Editing a minibinder against a Campylobacterales Hsp70 family protein

The target is an Hsp70 family protein from Campylobacterales.

Target sequence: GLSDSEIEKMVKDAELHKEEDARKKEVIEARNQADSLAHQTQKSLDEHKTNLNENDANEIQNAINALKECVKNDNATKVELEDKTKLLAQAAQKLGEAMANKNNAEQPKKKDDDVIDAEVE

Starting binder: PSPAVRLFRRRLRNLRRAKRGEVSEAAAEFTTIRAQAAVIAYGDDEDPEIAELVRQFRELLRQ

In silico complex, binder last:
């Protein structure tokens, strides 16, 4: 049979593979979540584009495209996905404000929440 | 609590209102986009208060 040291090495190698697989799964899941976010934002932009000026709509579209490019990049890190997601959220802030102000879209009366969101980096 | 915790508590409250139908469909779409972004950007935050708030974002987004 195998020696104790041979058994121990086999167990350690299996544990390293499990940790590696877990990290790969986390990146895949983050990539899937970012893809879903990009699609949801695109749908919302398309539905409400007539309520935005062209500059705001283009800014949001560019942020969507940047996140989609990051998702397609096999070498993109989780940090890069997070950074592009933050940029998309910042660009989409004007989408929420414009819709609330012009389309009978109701926001909570406490607009302070939106101002504080703009200050988060 | 930190400014980040206060912000996320406010966003969580807004997401709950959206899920209850207390806001327009457009505002609900926006609140959902913002919550999804927070989950991605802060999903591994070490602050236990942020981690709990992100967990609640995930739960509401599944509804």
């Amino acid at each position: 049979g195998l020696s104790d040291s041979e058994i121990e090495k086999m167990v350690k190698d299996a544990e390293l593979h499990k940790e590696e697989d877990a990290r790969k799964k986390e990146v895949i899941e983050a990539r899937n979540q970012a893809d879903s976010l990009a699609h949801q934002t695109q749908k919302s932009l398309d539905e409400h584009k007539t309520n935005l000026n062209e500059n705001d709509a283009n800014e949001i579209q560019n942020a969507i495209n940047a996140l989609k490019e990051c998702v397609k990049n096999d070498n993109a890190t989780k940090v890069e996905l997070e950074d592009k997601t933050k940029l998309l959220a910042q660009a989409a802030q004007k989408l929420g404000e414009a819709m609330a102000n012009k389309n009978n879209a109701e926001q909570p009366k406490k607009k302070d929440d939106d101002v504080i969101d703009a200050e988060v980096e | 609590p930190s400014p980040a915790v206060r912000l996320f508590r406010r966003r969580l409250r807004n997401l709950r209102r959206a899920k209850r139908g207390e806001v327009s469909e457009a505002a609900a779409e926006f609140t959902t986009i913002r919550a999804q972004a927070a989950v991605i950007a802060y999903g591994d935050d070490e602050d236990p208060e942020i981690a709990e708030l992100v967990r609640q974002f995930r739960e509401l987004l599944r509804q």

Nothing here has been measured: all structures and outcomes are computer predictions.

Round 1. The predicted effect of I40R on target engagement is a large drop from the starting design, our first template. I40, on the binder's second helix, packs against the target's Q33, A34, L37 and T85. With arginine, the binder has no reliable placement. A long, charged side chain probably fits poorly against this partly hydrophobic patch.

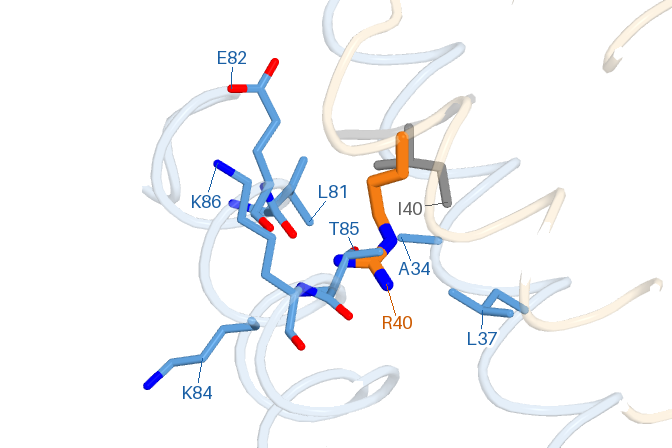
I40R overlaid on the template's pose near target A34, L37 and T85, with the old side chain gray, the new one orange and target residues blue. Throughout, dashed lines are the polar contacts of just the one model drawn; the description keeps to bonds found in a majority of the models.

Round 2. With I33Y, the modelled complex seems much more loosely bound. Binder I33, also on the second helix, rests against the target's Q40 and T41, whereas the tyrosine variant finds no convincing pose. My reading is that the site suits a compact aliphatic group and lacks room for a ring with a hydroxyl.

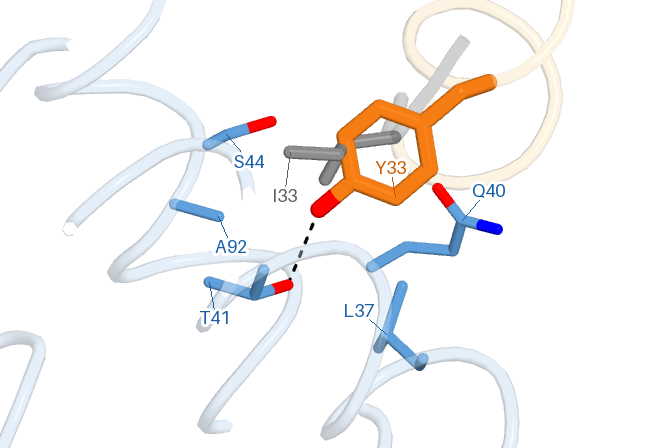
I33Y with target L37, Q40, T41, S44 and A92.

Round 3. After Q36R, the binder is expected to gain affinity over the template. The glutamine, midway along the second helix, packs only on target L37. Arginine keeps that contact, packs on target Q40 and hydrogen bonds to target S36 and Q40. Its reach and its hydrogen bond donors likely suit these polar neighbours. The pose shifts and binder R34 loses its packing and salt bridge with target D117, but Q36R goes into the template.

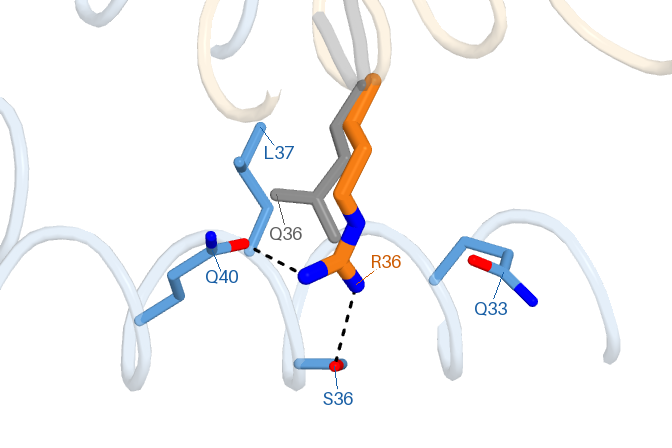
Q36R with target Q33, S36, L37 and Q40.

Round 4. When introduced into this updated binder, I40R is predicted to impair binding severely. The isoleucine now sits against target Q33, L37 and T85, and replacing it again leaves the complex without a dependable pose. Having R36 nearby does not appear to make a charge here any more welcome.

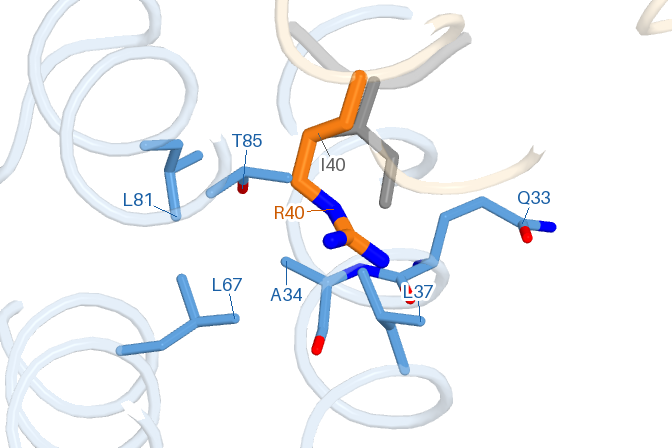
I40R overlaid on the template's pose near target Q33, A34, L37 and T85.

Round 5. For S24Q, computed target engagement falls far below the template's. Binder S24 lies in the loop before the second helix and has no lasting contact with the target, yet glutamine leaves the pose unresolved. The contacts don't explain this. Serine often caps the start of a helix, so the cost may lie in the binder's own fold.

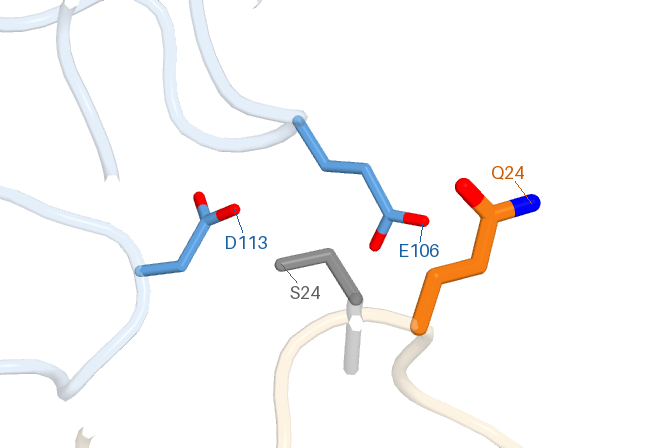
S24Q overlaid on the template's pose near target E106 and D113.

Round 6. With I40L, the predicted complex looks far less tightly bound. Leucine keeps the isoleucine's packing on target Q33, L37 and T85 and adds A30 and A34, while the pose shifts. Those contacts alone would not suggest a loss. Since the residues are isomers, I suspect shape matters here as well as hydrophobicity.

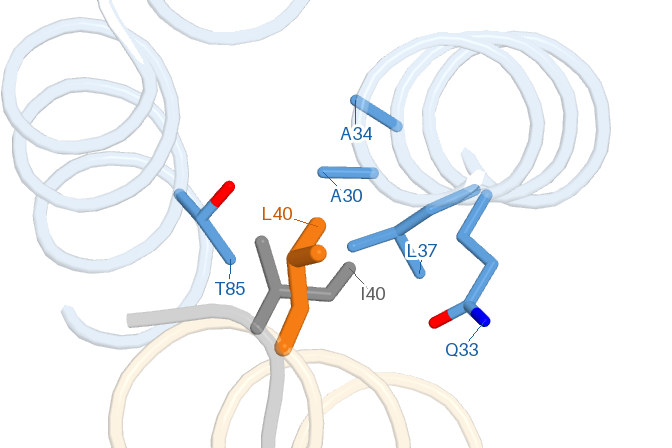
I40L with target A30, Q33, A34, L37 and T85.

Round 7. After F30Y, the binder shows a large predicted loss of affinity. F30, early in the second helix, lies against target G96 and M99, and with tyrosine no trustworthy pose emerges. The only addition is a hydroxyl, which may be crowded or left without a hydrogen bond partner on this nonpolar surface.

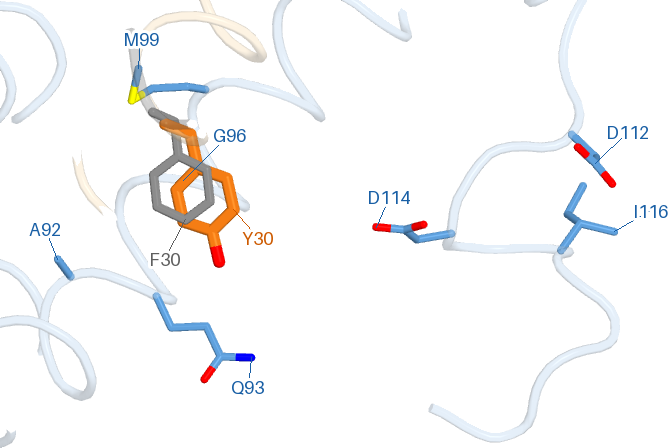
F30Y with target A92, Q93, G96 and M99.

Round 8. Introducing E29H is predicted to weaken binding sharply. Binder E29, on the second helix, hydrogen bonds to target S44 but sits near the like charge of target E47. Histidine removes that pairing, keeps a bond to S44 and packs on target Q40, while binder L7 picks up target E121. On paper that looks attractive, so the contacts don't account for the result.

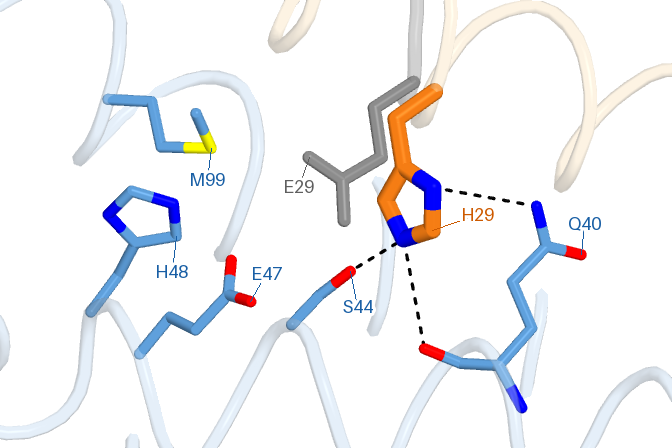
E29H with target Q40, S44, E47, H48 and M99.

Round 9. The modelled effect of I40T is much poorer engagement than the template's. The packing on target Q33, L37 and T85 gives way to an uncertain pose. Threonine is branched at the beta carbon like isoleucine, but smaller and polar. Taken with arginine and leucine, this suggests the site needs isoleucine's size, shape and hydrophobicity together.

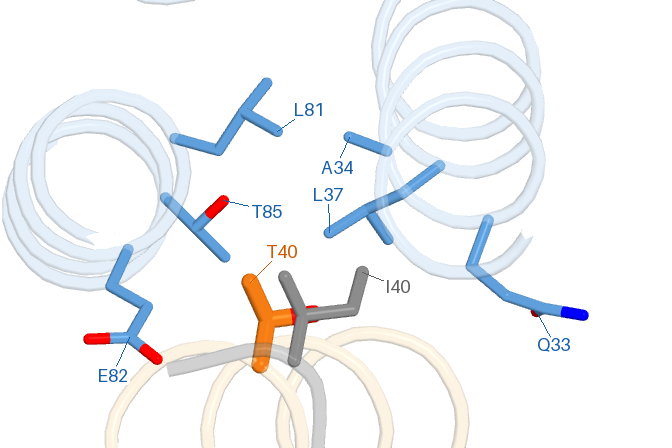
I40T overlaid on the template's pose near target Q33, A34, L37 and T85.

Round 10. With E29T, the computed complex seems far looser. Threonine gives up the hydrogen bond to target S44 and packs on target M99 in a shifted pose. Losing that bond cannot be the whole story, because histidine kept one and also fared badly. Both edits remove the carboxylate, which may be worth more than its proximity to target E47 costs.

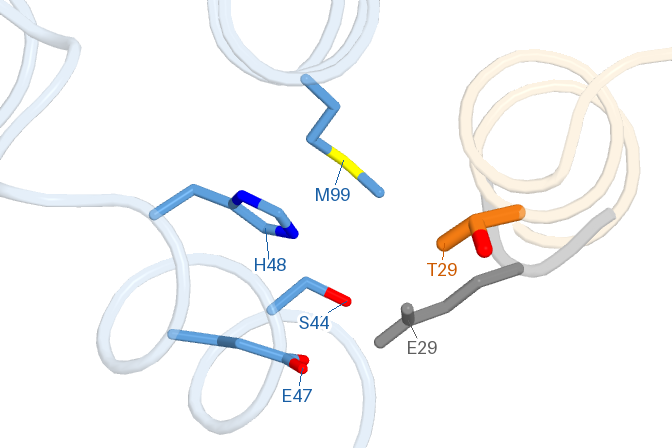
E29T with target S44, E47, H48 and M99.

Round 11. After A41E, expect much lower affinity than the template's. Binder A41, late in the second helix, nestles against target E82, T85 and K86. Glutamate packs only on K86, with no salt bridge. As the pose moves, binder R36 trades its hydrogen bond to target S36 for one to Q33, binder V39 meets target Q33, and binder Y42 leaves target K86. The glutamate may be too large, or repelled by E82.

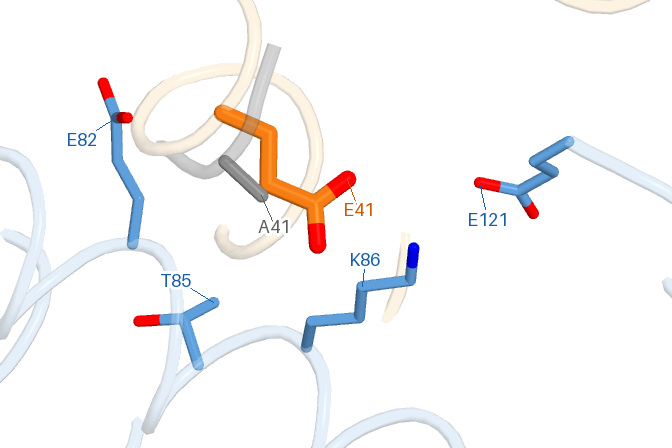
A41E with target E82, T85, K86 and E121.

Round 12. When introduced into this binder, N14I improves predicted binding. N14, on the first helix, has no persistent target contact, while isoleucine packs on V115 in the target's tail. The pose shifts and binder R34 gains a hydrogen bond to the V115 backbone. A hydrophobic side chain plausibly gives this helix a surface to pack with. The template now carries Q36R and N14I.

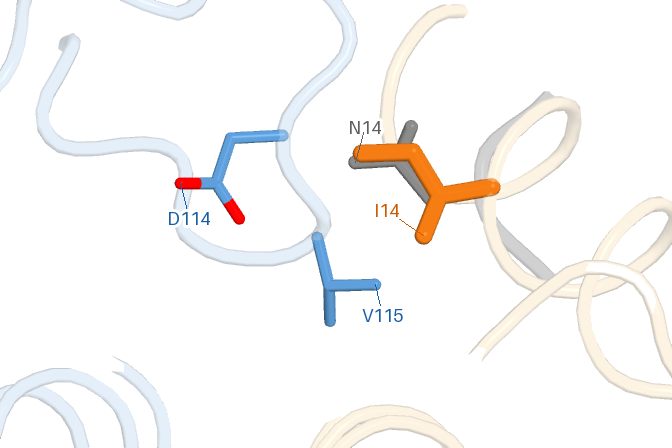
N14I with target D114 and V115.

Round 13. With A26S, predicted target engagement is greatly reduced. Binder A26, near the start of the second helix, packs on target M99, and the serine variant cannot be placed with confidence. A hydroxyl is probably a poor partner for methionine, and serine also favors helices less than alanine does.

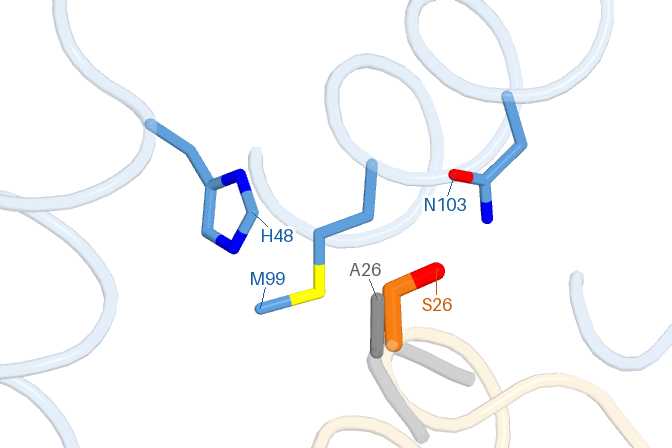
A26S overlaid on the template's pose near target H48, M99 and N103.

Round 14. With R36A, the modelled complex appears much more weakly held. Binder R36 hydrogen bonds to target S36 and Q40 and packs on both of them and on L37. Alanine can supply neither the bonds nor the reach, and no clear pose remains. Together with round 3, this suggests the arginine is an anchor.

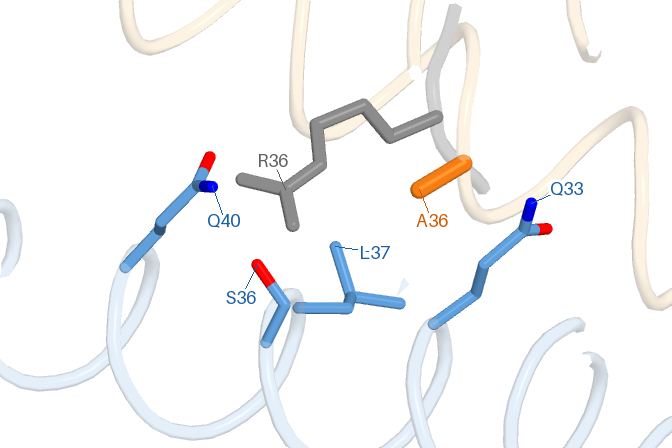
R36A with target Q33, S36, L37 and Q40.

Round 15. After R10I, the binder is predicted to lose much of its affinity. R10, on the first helix, packs against target D117 and forms a salt bridge with it. With isoleucine the placement becomes unreliable. This stretch of the target is rich in acidic residues, so a positive charge likely suits it better than a hydrophobic group.

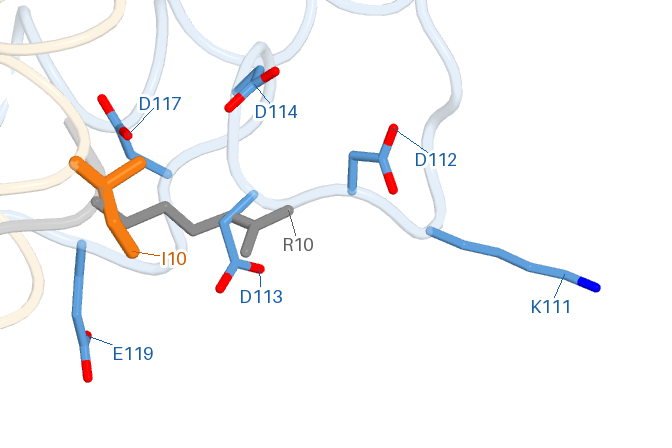
R10I with target D112, D113, D114, D117 and E119.

Round 16. Introducing R34A strengthens predicted binding. The arginine, on the binder's second helix, hydrogen bonds to the backbone of target V115, whereas alanine packs on target A92 and Q93. The pose shifts: binder R10 swaps its salt bridge from target D117 to E97, binder L7 packs on target Q93, and binder R11 hydrogen bonds to Q93. Binder I14 leaves target V115, and binder E29 leaves target M99. Removing the bulk seems to let the binder settle against the target's helix instead of its tail. R34A joins the template.

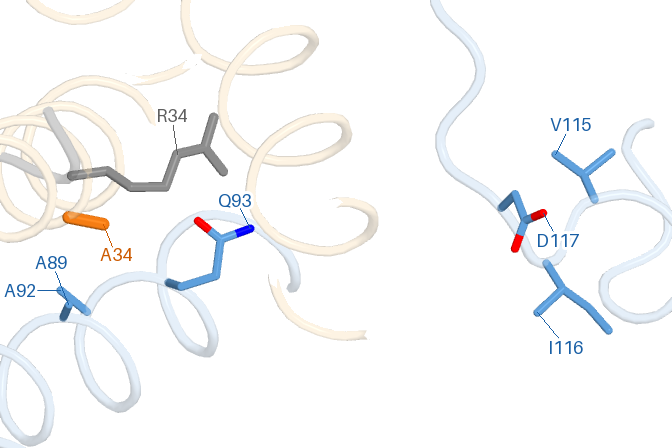
R34A with target A89, A92, Q93, V115, I116 and D117.

Round 17. The computed effect of F30D on engagement is a steep decline. In the current template, binder F30 sits among target S44, L45, H48, I60, L95 and M99, a largely hydrophobic pocket. Aspartate yields no credible pose. It would leave the pocket underfilled and bury a charge, and like tyrosine it brings polarity where a plain ring seems preferred.

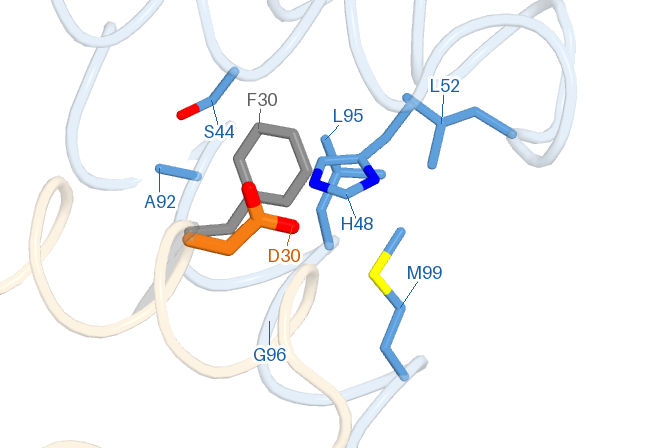
F30D overlaid on the template's pose near target S44, H48, L95 and M99.

Round 18. With R16V, the predicted complex seems much less tightly bound. R16, on the first helix, only grazes target V120, and valine makes no consistent contact. In the shifted pose, binder L7, R11 and E29 gain contacts with target Q90, the A89 backbone and Q40, respectively. Binder R11 stops packing on target Q93, S24 loses its hydrogen bond to target N103, and A26 leaves target H48. The effect is probably indirect, perhaps because valine supports the helix less well.

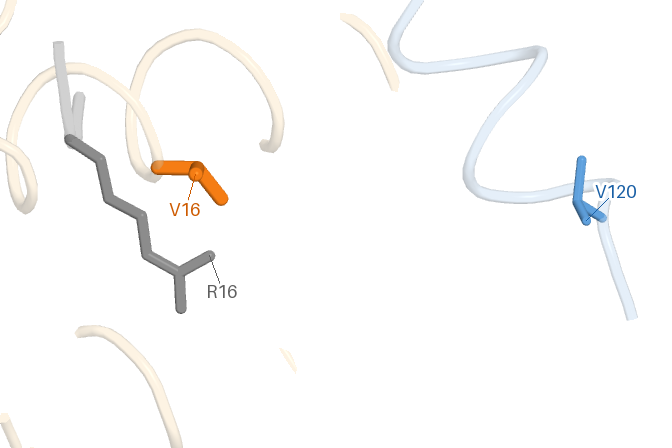
R16V with target V120.

Round 19. After R11Y, the binder is expected to have lower affinity than the template. R11, on the first helix, hydrogen bonds to and packs on target Q93. Tyrosine engages Q93 and A89 through packing and hydrogen bonds, including one to the A89 backbone. As the pose shifts, binder L7 gains target A89 and Q90, and binder R10 bonds to Q93. However, binder A26 loses target H48 and M99, and binder E29 loses target S44. The local gains apparently come at the second helix's expense.

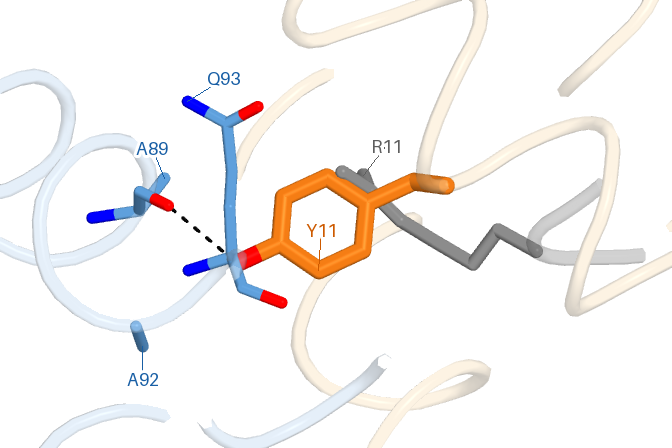
R11Y with target A89, A92 and Q93.

The best design overall is the template from round 16, carrying N14I, R34A and Q36R. It has a confidently modelled interface and is predicted to bind far better than the starting design.

Final binder: PSPAVRLFRRRLRILRRAKRGEVSEAAAEFTTIAARAAVIAYGDDEDPEIAELVRQFRELLRQ

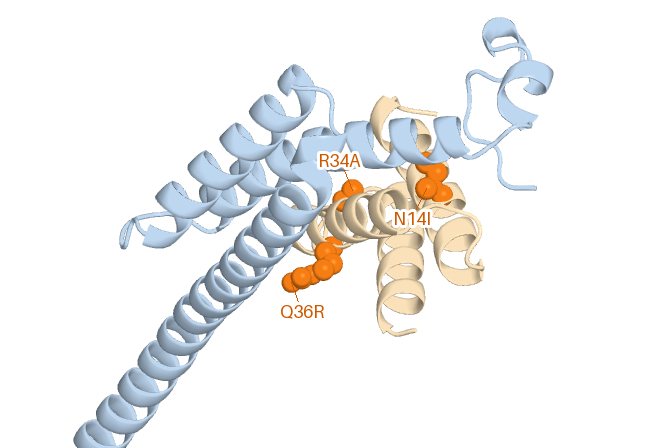
The whole final complex, with the target pale blue, the binder pale orange and the side chains that differ from the start shown as orange spheres.

So what does this target want? The predictions favor a closely fitted, nonpolar face on the binder's second helix. That means phenylalanine at 30 for the pocket around target L45, I60, L95 and M99, isoleucine at 33 against target L37, Q40, T41 and A92, and isoleucine at 40 against target Q33, L37 and T85. Alanine is favored at binder positions 26, 34 and 41, where the helix appears to need a close approach.

Around that face, the predictions favor polar side chains with good reach: binder R36 for target S36 and Q40, and binder E29 for target S44 and H48, despite nearby E47. On the first helix, R10 pairs with target E97, R11 bonds to target Q93, and I14 ends up packing on E97. Binder S24, which finally bonds to target N103, and R16 are both worth keeping, although each had little or no target contact when edited.

The predictions argue against adding bulk or polarity to the close-packed positions, even through changes as mild as F30Y or A26S, and against reshaping I40. They also caution against judging an edit by its new contacts alone, since local gains can come with a shifted pose and weaker predicted binding.